Mutating a minibinder against a Melissococcus plutonius Nudix hydrolase

The target was a Nudix hydrolase domain-containing protein from Melissococcus plutonius, possibly a single domain of it.

Target sequence: MINKVAALILKDSHLLVVKKKKNKTHFILPGGKIEIGELPKEALIRELLEEVSLSIQEDKLNYLLDFTVKSQFSEDRLNTTLYYLNSEVDYDGVCPDNEIDSLKWINVNHYNASELDSGILCYGIPEAKKILGEKENESR

Starting binder: SHLSKEEKMELARERLKELGKEKGVGITEQQIENLLEAFKDMSLKEIYEAIPAVIESMAEELQ

In silico complex, binder last:
Amino acid sequence: MINKVAALILKDSHLLVVKKKKNKTHFILPGGKIEIGELPKEALIRELLEEVSLSIQEDKLNYLLDFTVKSQFSEDRLNTTLYYLNSEVDYDGVCPDNEIDSLKWINVNHYNASELDSGILCYGIPEAKKILGEKENESR
Amino acid sequence: SHLSKEEKMELARERLKELGKEKGVGITEQQIENLLEAFKDMSLKEIYEAIPAVIESMAEELQ
Repeated sequence: MINKVAALILKDSHLLVVKKKKNKTHFILPGGKIEIGELPKEALIRELLEEVSLSIQEDKLNYLLDFTVKSQFSEDRLNTTLYYLNSEVDYDGVCPDNEIDSLKWINVNHYNASELDSGILCYGIPEAKKILGEKENESR
Repeated sequence: SHLSKEEKMELARERLKELGKEKGVGITEQQIENLLEAFKDMSLKEIYEAIPAVIESMAEELQ
């Protein structure tokens, strides 16, 4: 079982996604593996600082859900714990580190699905729309 | 030939299940539904081009 954490970072209707240098095919949510001795929120705080230069405190992270990618033929699993970052993020300070190829703020109501990974498509965008209270003006 | 939206989504569902099985990824029905919603405004050609990369990303995380 591999355990990861990820962040849902919203500014208005835009969601922050990253593309890592080792996998330049799809954008993913910011985050990474939980290391030995780390609690999930500690891991995410470390990853946000490393990946997108965001320094945040633990009380800004609000649990949303867990999701799992499973092997059809074995017990192999990857579990991701997803947190919402409840903070006024200054996106001018967001910048990639050496592991990140690029950053993008995608519009949750108008995006290119072919460039986004399953975590963003299956969970990130639906959760972002719930948080934004998508009762008005959603594009289809 | 012309496909209805429902026929397009059913073909996409079948392709997701087929390729998930080929790559050894246990895709849940909820994950399939969420992917179909994300694909709803794409052409079938665009969907078929996106599905292999999405499935491969899931499979690589298991390795």

Every structure and outcome below was predicted by computer, and none was measured in an assay.

The first mutant was M58R. Met58, in the binder's third helix, lay against target Val69 and Ser118. The mutation was expected to reduce affinity. The model could no longer place the binder reliably, perhaps because a charged arginine is costly to bury beside a valine.

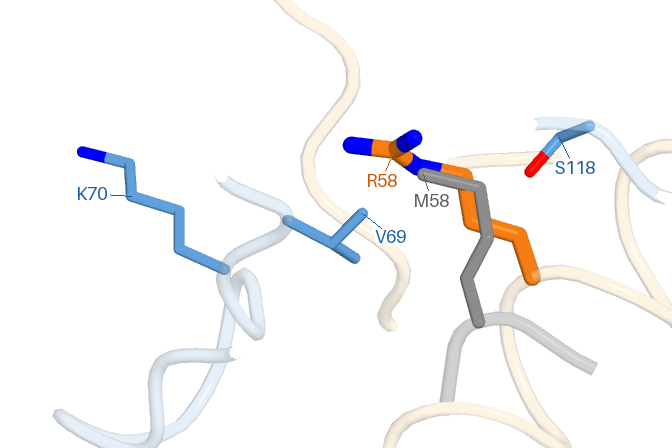
M58R with target Val69, Lys70 and Ser118, showing the old side chain in gray, the new one in orange and target residues in blue. Only one of the repeated predictions is pictured each time, with dashes for its possible hydrogen bonds; a bond that most other predictions lack is treated as absent in the text.

K40Q/L62Y changed binder Lys40, which had no consistent contact, and Leu62, which nestled against target Val69, Lys70, Ser71 and Arg77. This mutant was less likely to bind, by the model. Its binding mode was uncertain. Tyrosine may have been too large for the leucine's site, though neither mutation was tested alone.

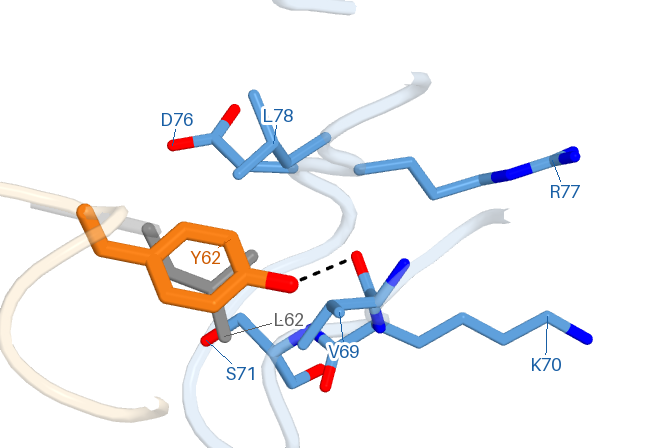
L62Y with target Val69, Lys70, Ser71, Asp76, Arg77 and Leu78.

N34Y/A38L/E61T altered three interface residues of the binder. Asn34 hydrogen-bonded to the backbone of target Cys122, Ala38 touched target Leu121, and Glu61 rested on target Leu78 near the like-charged Asp117. The set was expected to hurt greatly. No dependable complex emerged, and two larger side chains on the second helix may have crowded the target.

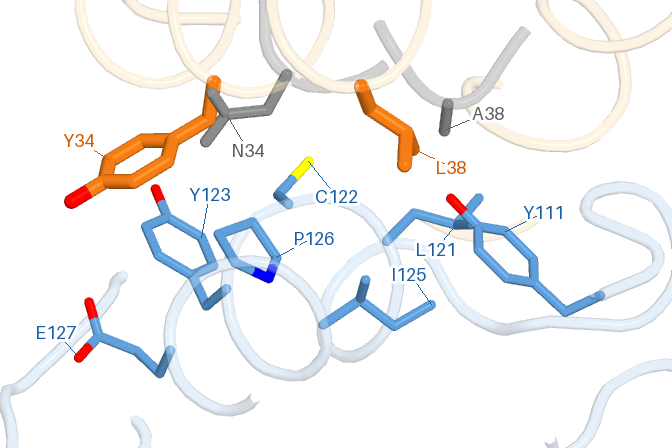
N34Y/A38L with target residues including Tyr111, Leu121, Cys122 and Pro126.

In Q31I/D41W, binder Gln31 had lain against target Cys122 and Tyr123, hydrogen-bonding to Tyr123 and the Thr68 backbone, while binder Asp41 had no regular partner. Predicted affinity fell. The binder's placement became uncertain, possibly because isoleucine cannot make those side-chain bonds, although the tryptophan could also have contributed.

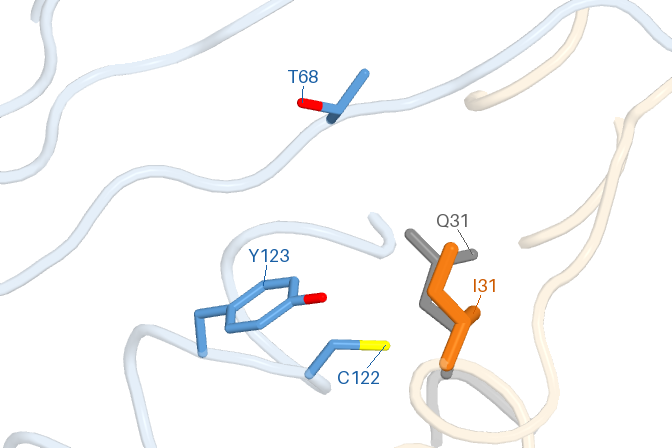
Q31I with target Thr68, Cys122 and Tyr123.

L35V/D41Q changed the binder's loop residue Asp41 again, along with Leu35, which sat on target Leu121 and Cys122. The pair was expected to reduce affinity. With no reliable structure to inspect, one guess was that the shorter valine left this hydrophobic patch poorly covered.

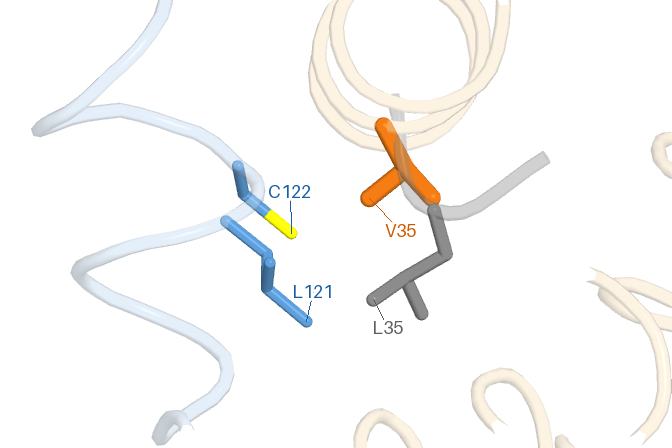
L35V with target Leu121 and Cys122.

Q31E put an acid of similar shape in place of the binder glutamine that bonded to target Thr68 and Tyr123. It was expected to enhance affinity greatly and became the baseline. Glu31 gave up the Thr68 bond but stayed against Cys122 and Tyr123, keeping the hydrogen bond to the tyrosine. A carboxylate accepts strongly from a phenolic hydroxyl, which may explain the gain. Binder Val25, Asn34 and Ala38 also picked up target Gln72, Pro126 and Tyr111, respectively, while binder Lys21 left target Gln72 and binder Glu61 left target Leu78.

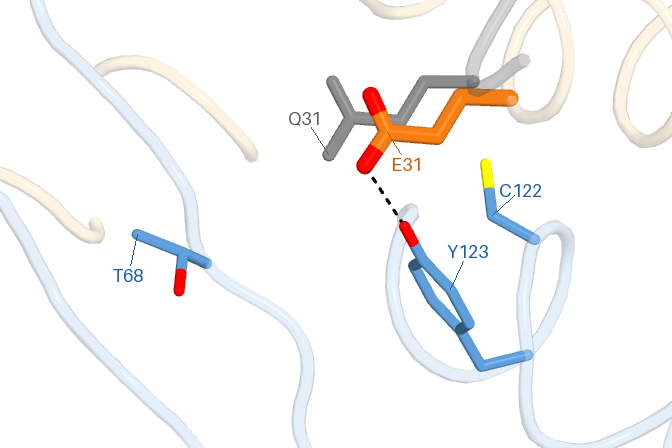
Q31E with target Thr68, Cys122 and Tyr123.

Next came G20N/G26Y/N34I. Binder Gly20 grazed target Gln72, binder Gly26 paired its backbone with that of target Lys70, and binder Asn34 bonded to the target's Cys122 backbone while touching Pro126. By the model, this mutant was much less likely to bind than the baseline. Asn20 changed little, and Tyr26 kept the pairing and leaned on Lys70. Ile34 still touched Cys122 but lost the hydrogen bond and Pro126, making it the leading suspect.

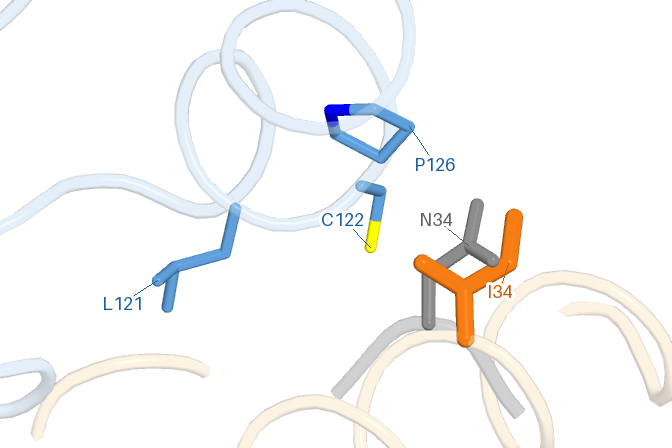
N34I with target Leu121, Cys122 and Pro126.

N34G, on its own, removed the binder amide that engaged target Cys122 and Pro126. This was expected to hurt. Gly34 only brushed target Leu121 and Cys122, and binder Ala38 lost target Tyr111. Glycine can also loosen a helix, but together with the isoleucine mutant the result suggested that the asparagine's hydrogen bond and fit mattered.

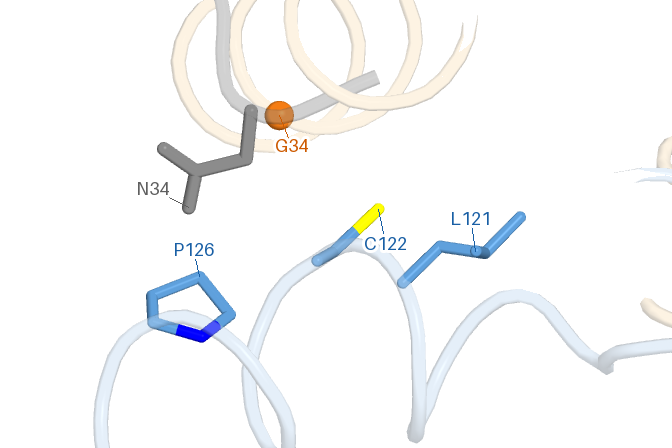
N34G with target Leu121, Cys122 and Pro126.

G20A/G26E/E60D revisited the binder glycines beside target Gln72 and Lys70, and shortened binder Glu60, which had no lasting contact. The combination was expected to enhance affinity and was carried forward as the baseline. Glu26 kept the backbone pairing and laid its side chain against Lys70 and Gln72, while Ala20 and Asp60 added no contacts. Binder Glu61 returned to target Leu78. An acid near the lysine plausibly helped, though no salt bridge appeared and the mutations were not separated.

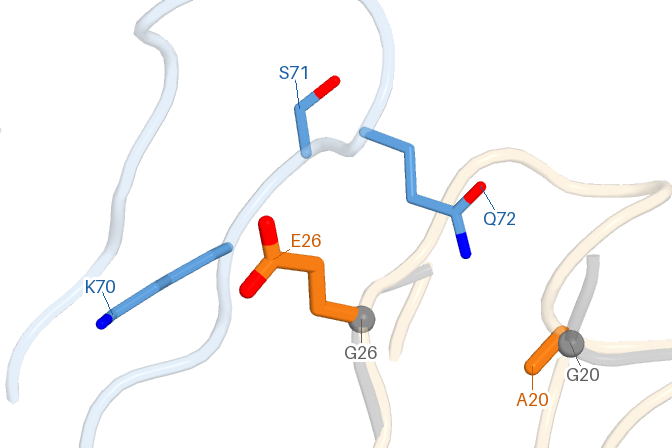
G26E and G20A with target Lys70, Ser71 and Gln72.

E31L/A53G replaced binder Glu31, the hydrogen-bond partner of target Tyr123, and binder Ala53, which skimmed target His26. A large drop in affinity was predicted. Leu31 retained Cys122 but lost Tyr123 entirely, and the target's Pro126 and Tyr111 contacts went too, with new ones appearing at Leu121, Ala113 and Val69. As with isoleucine, a nonpolar residue at 31 seemed a poor match, although Gly53 might also have weakened its helix.

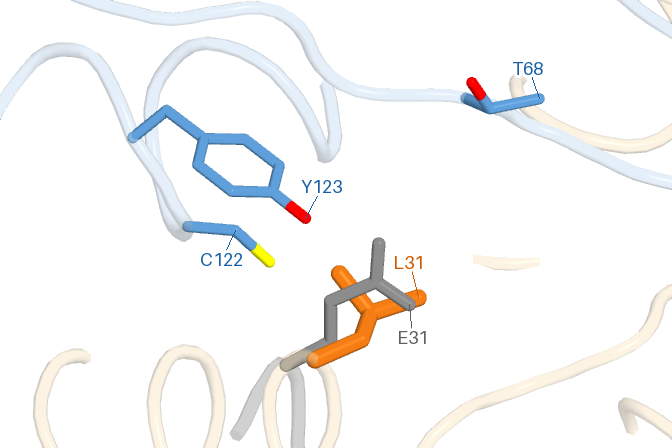
E31L with target Thr68, Cys122 and Tyr123.

E6K/V25I/A53S involved binder Glu6, away from the interface, Val25, whose backbone bonded to target Gln72, and Ala53, at the edge of target His26. Expected affinity was essentially unchanged, so the baseline stayed. Ile25 preserved the backbone bond. Ser53 hydrogen-bonded to His26 and binder Ser57 moved against it, while binder Leu62 lost target Lys70. Extra hydrogen bonds thus did not guarantee a predicted gain.

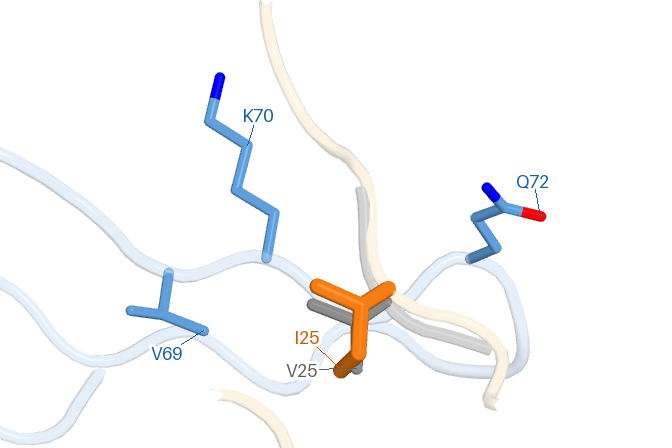
V25I with target Val69, Lys70 and Gln72.

In G24Y/M58L/L62Y, binder Gly24 had paired with the backbone of target Gln72, and binder Met58 had touched target Ser118. Binder Leu62 had filled the site formed by target Val69, Lys70, Ser71, Asp76 and Arg77. The mutant was far less likely to bind, according to the model. The binder shifted on the target. Tyr24 kept its pairing and reached target Phe73, and Leu58 stayed on Ser118, but Tyr62 had no stable contact left. This again suggested, without isolating it, that tyrosine did not fit the leucine's site.

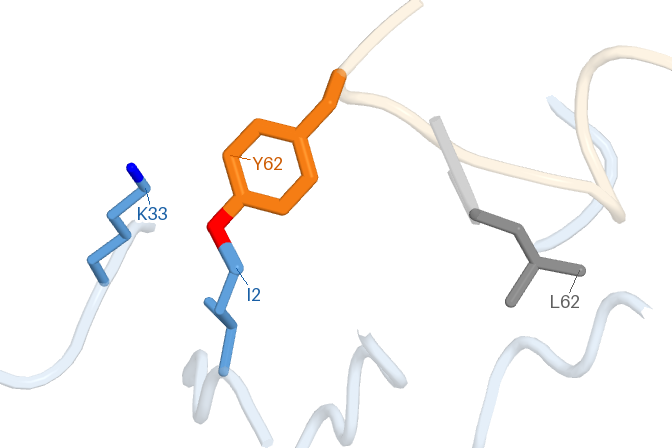
L62Y, with the old binder laid onto the new pose and target Ile2 and Lys33 drawn.

E49K reversed the charge of a residue in the binder's third helix that had no steady partner. It was expected neither to help nor to hurt, and was not kept. Lys49 found no partner either, so charge there appeared unimportant.

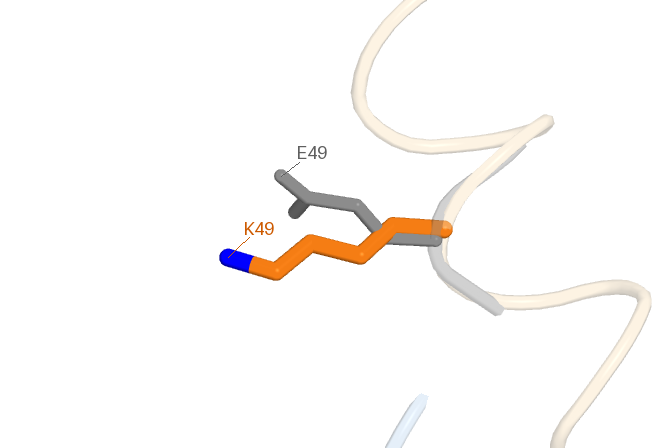
E49K, with no target residue near enough to draw.

A53S/E61A changed binder Ala53, beside target His26, and binder Glu61, which by now formed a salt bridge with target Lys4 and rested on Leu78, still close to Asp117. The pair was expected to help and became the baseline. Ser53 hydrogen-bonded to His26 and the backbone of target Ser114, and Ala61 settled against target Val69. Binder Val54 gained target Leu121 and binder Ser57 gained His26, while binder Ala50 left Ser114. Relief of the repulsion with Asp117 may have outweighed the lost salt bridge. A53S had brought no net gain in an earlier combination, but its Ser114 bond was new here, so either mutation could have contributed.

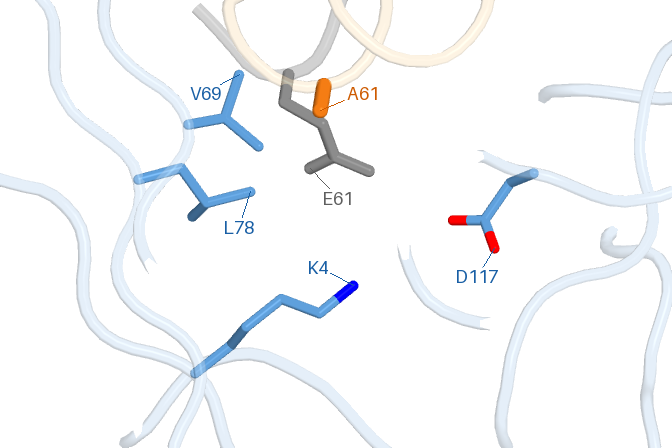
E61A with target Lys4, Val69, Leu78 and Asp117.

K23N/E49K altered binder Lys23, which made no regular contact, and Glu49, now just within reach of target Ser114. The model gave about the same likelihood of binding, and the baseline stood. Asn23 stayed clear of the target, and Lys49 only grazed Ser114.

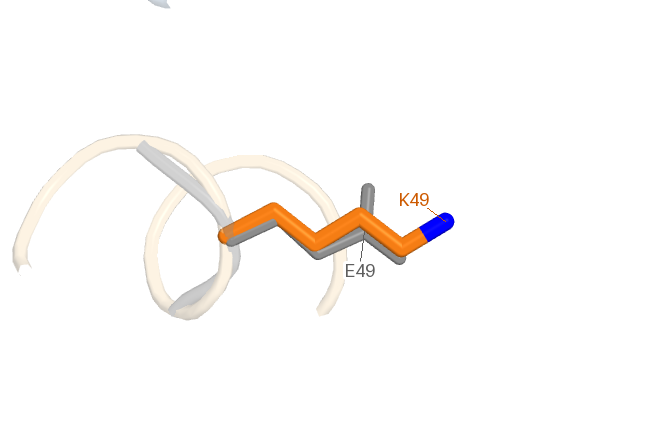
E49K, with no target residue close enough to show.

E10A/K23N/M42F combined two binder positions outside the interface with the loop residue Met42, which lightly touched target Ala113. It was expected to reduce affinity. Phe42 pressed more fully on Ala113, and binder Glu56 reached target His26. These added contacts did not explain the decline.

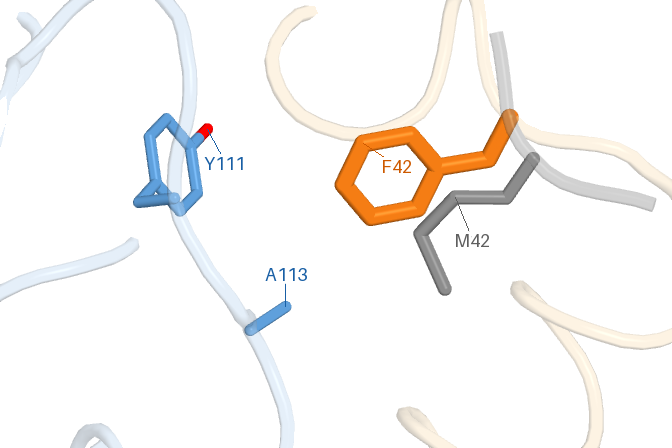
M42F with target Tyr111 and Ala113.

K8G/L44E changed residues in the binder's first and third helices, neither in steady contact with the target. No real change in affinity was expected, and the pair was set aside. Both positions stayed outside the interface, though binder Leu62 slipped off target Lys70.

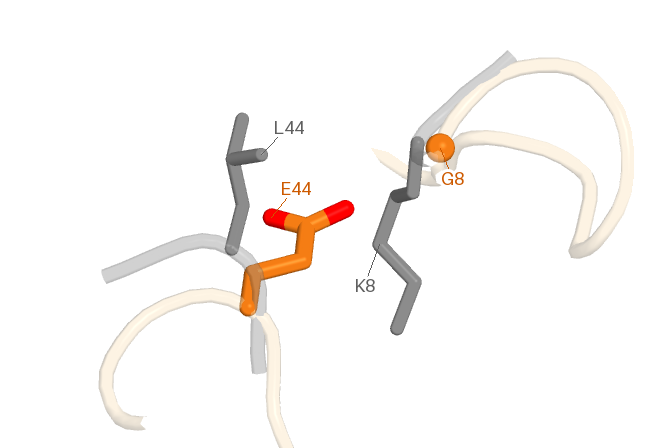
K8G and L44E, with no target residue in drawing range.

K5E/K23N/P52A replaced three binder residues that lacked consistent target contacts. Predicted affinity held level, leaving the baseline in place. The new side chains found no partners, and binder Glu56 touched target His26 without evident benefit.

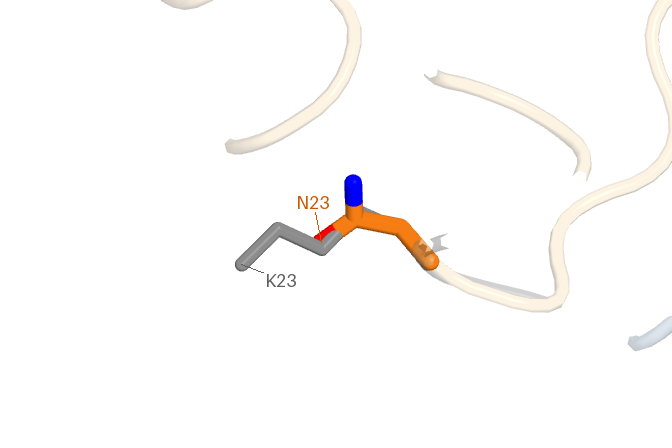
K23N, with no target residue nearby to draw.

The best design was the baseline reached with A53S/E61A, carrying G20A/G26E/Q31E/A53S/E60D/E61A in all. Its interface was modelled with confidence, and it was expected to bind much more strongly than the starting binder.

Final binder: SHLSKEEKMELARERLKELAKEKGVEITEQEIENLLEAFKDMSLKEIYEAIPSVIESMADALQ

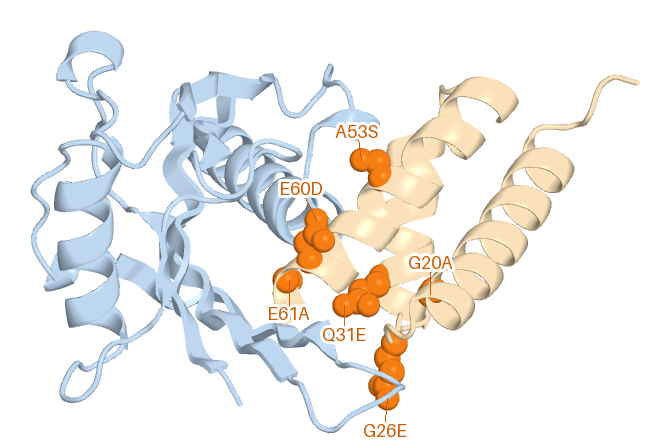
The final complex, with the target in pale blue, the binder in pale orange and side chains that differ from the start as orange spheres.

The predictions most clearly favored two polar residues on the binder's second helix: glutamate at 31, bonded to target Tyr123, and asparagine at 34, bonded to the backbone of target Cys122. Beside them, the binder kept Leu35 over target Leu121 and Cys122, and Phe39 on target Ala113. The binder's loop at 24 to 26 used its backbone to hold target Lys70 and Gln72, and glutamate at 26 was part of a favored combination.

On the binder's third helix, the predictions favored serine at 53, facing target His26 and Ser114, together with a small, uncharged alanine at 61, by target Val69. Binder Val54, Ser57 and Met58 covered target Ser118, and binder Leu62 filled the site between target Val69 and Arg77.

The model disfavored arginine at binder position 58 and glycine at 34. Mutants with nonpolar residues at 31, bulky ones at 34, valine at 35, phenylalanine at 42 or tyrosine at 62 also fared worse, though each carried other mutations. Changes confined to positions outside the interface made little predicted difference.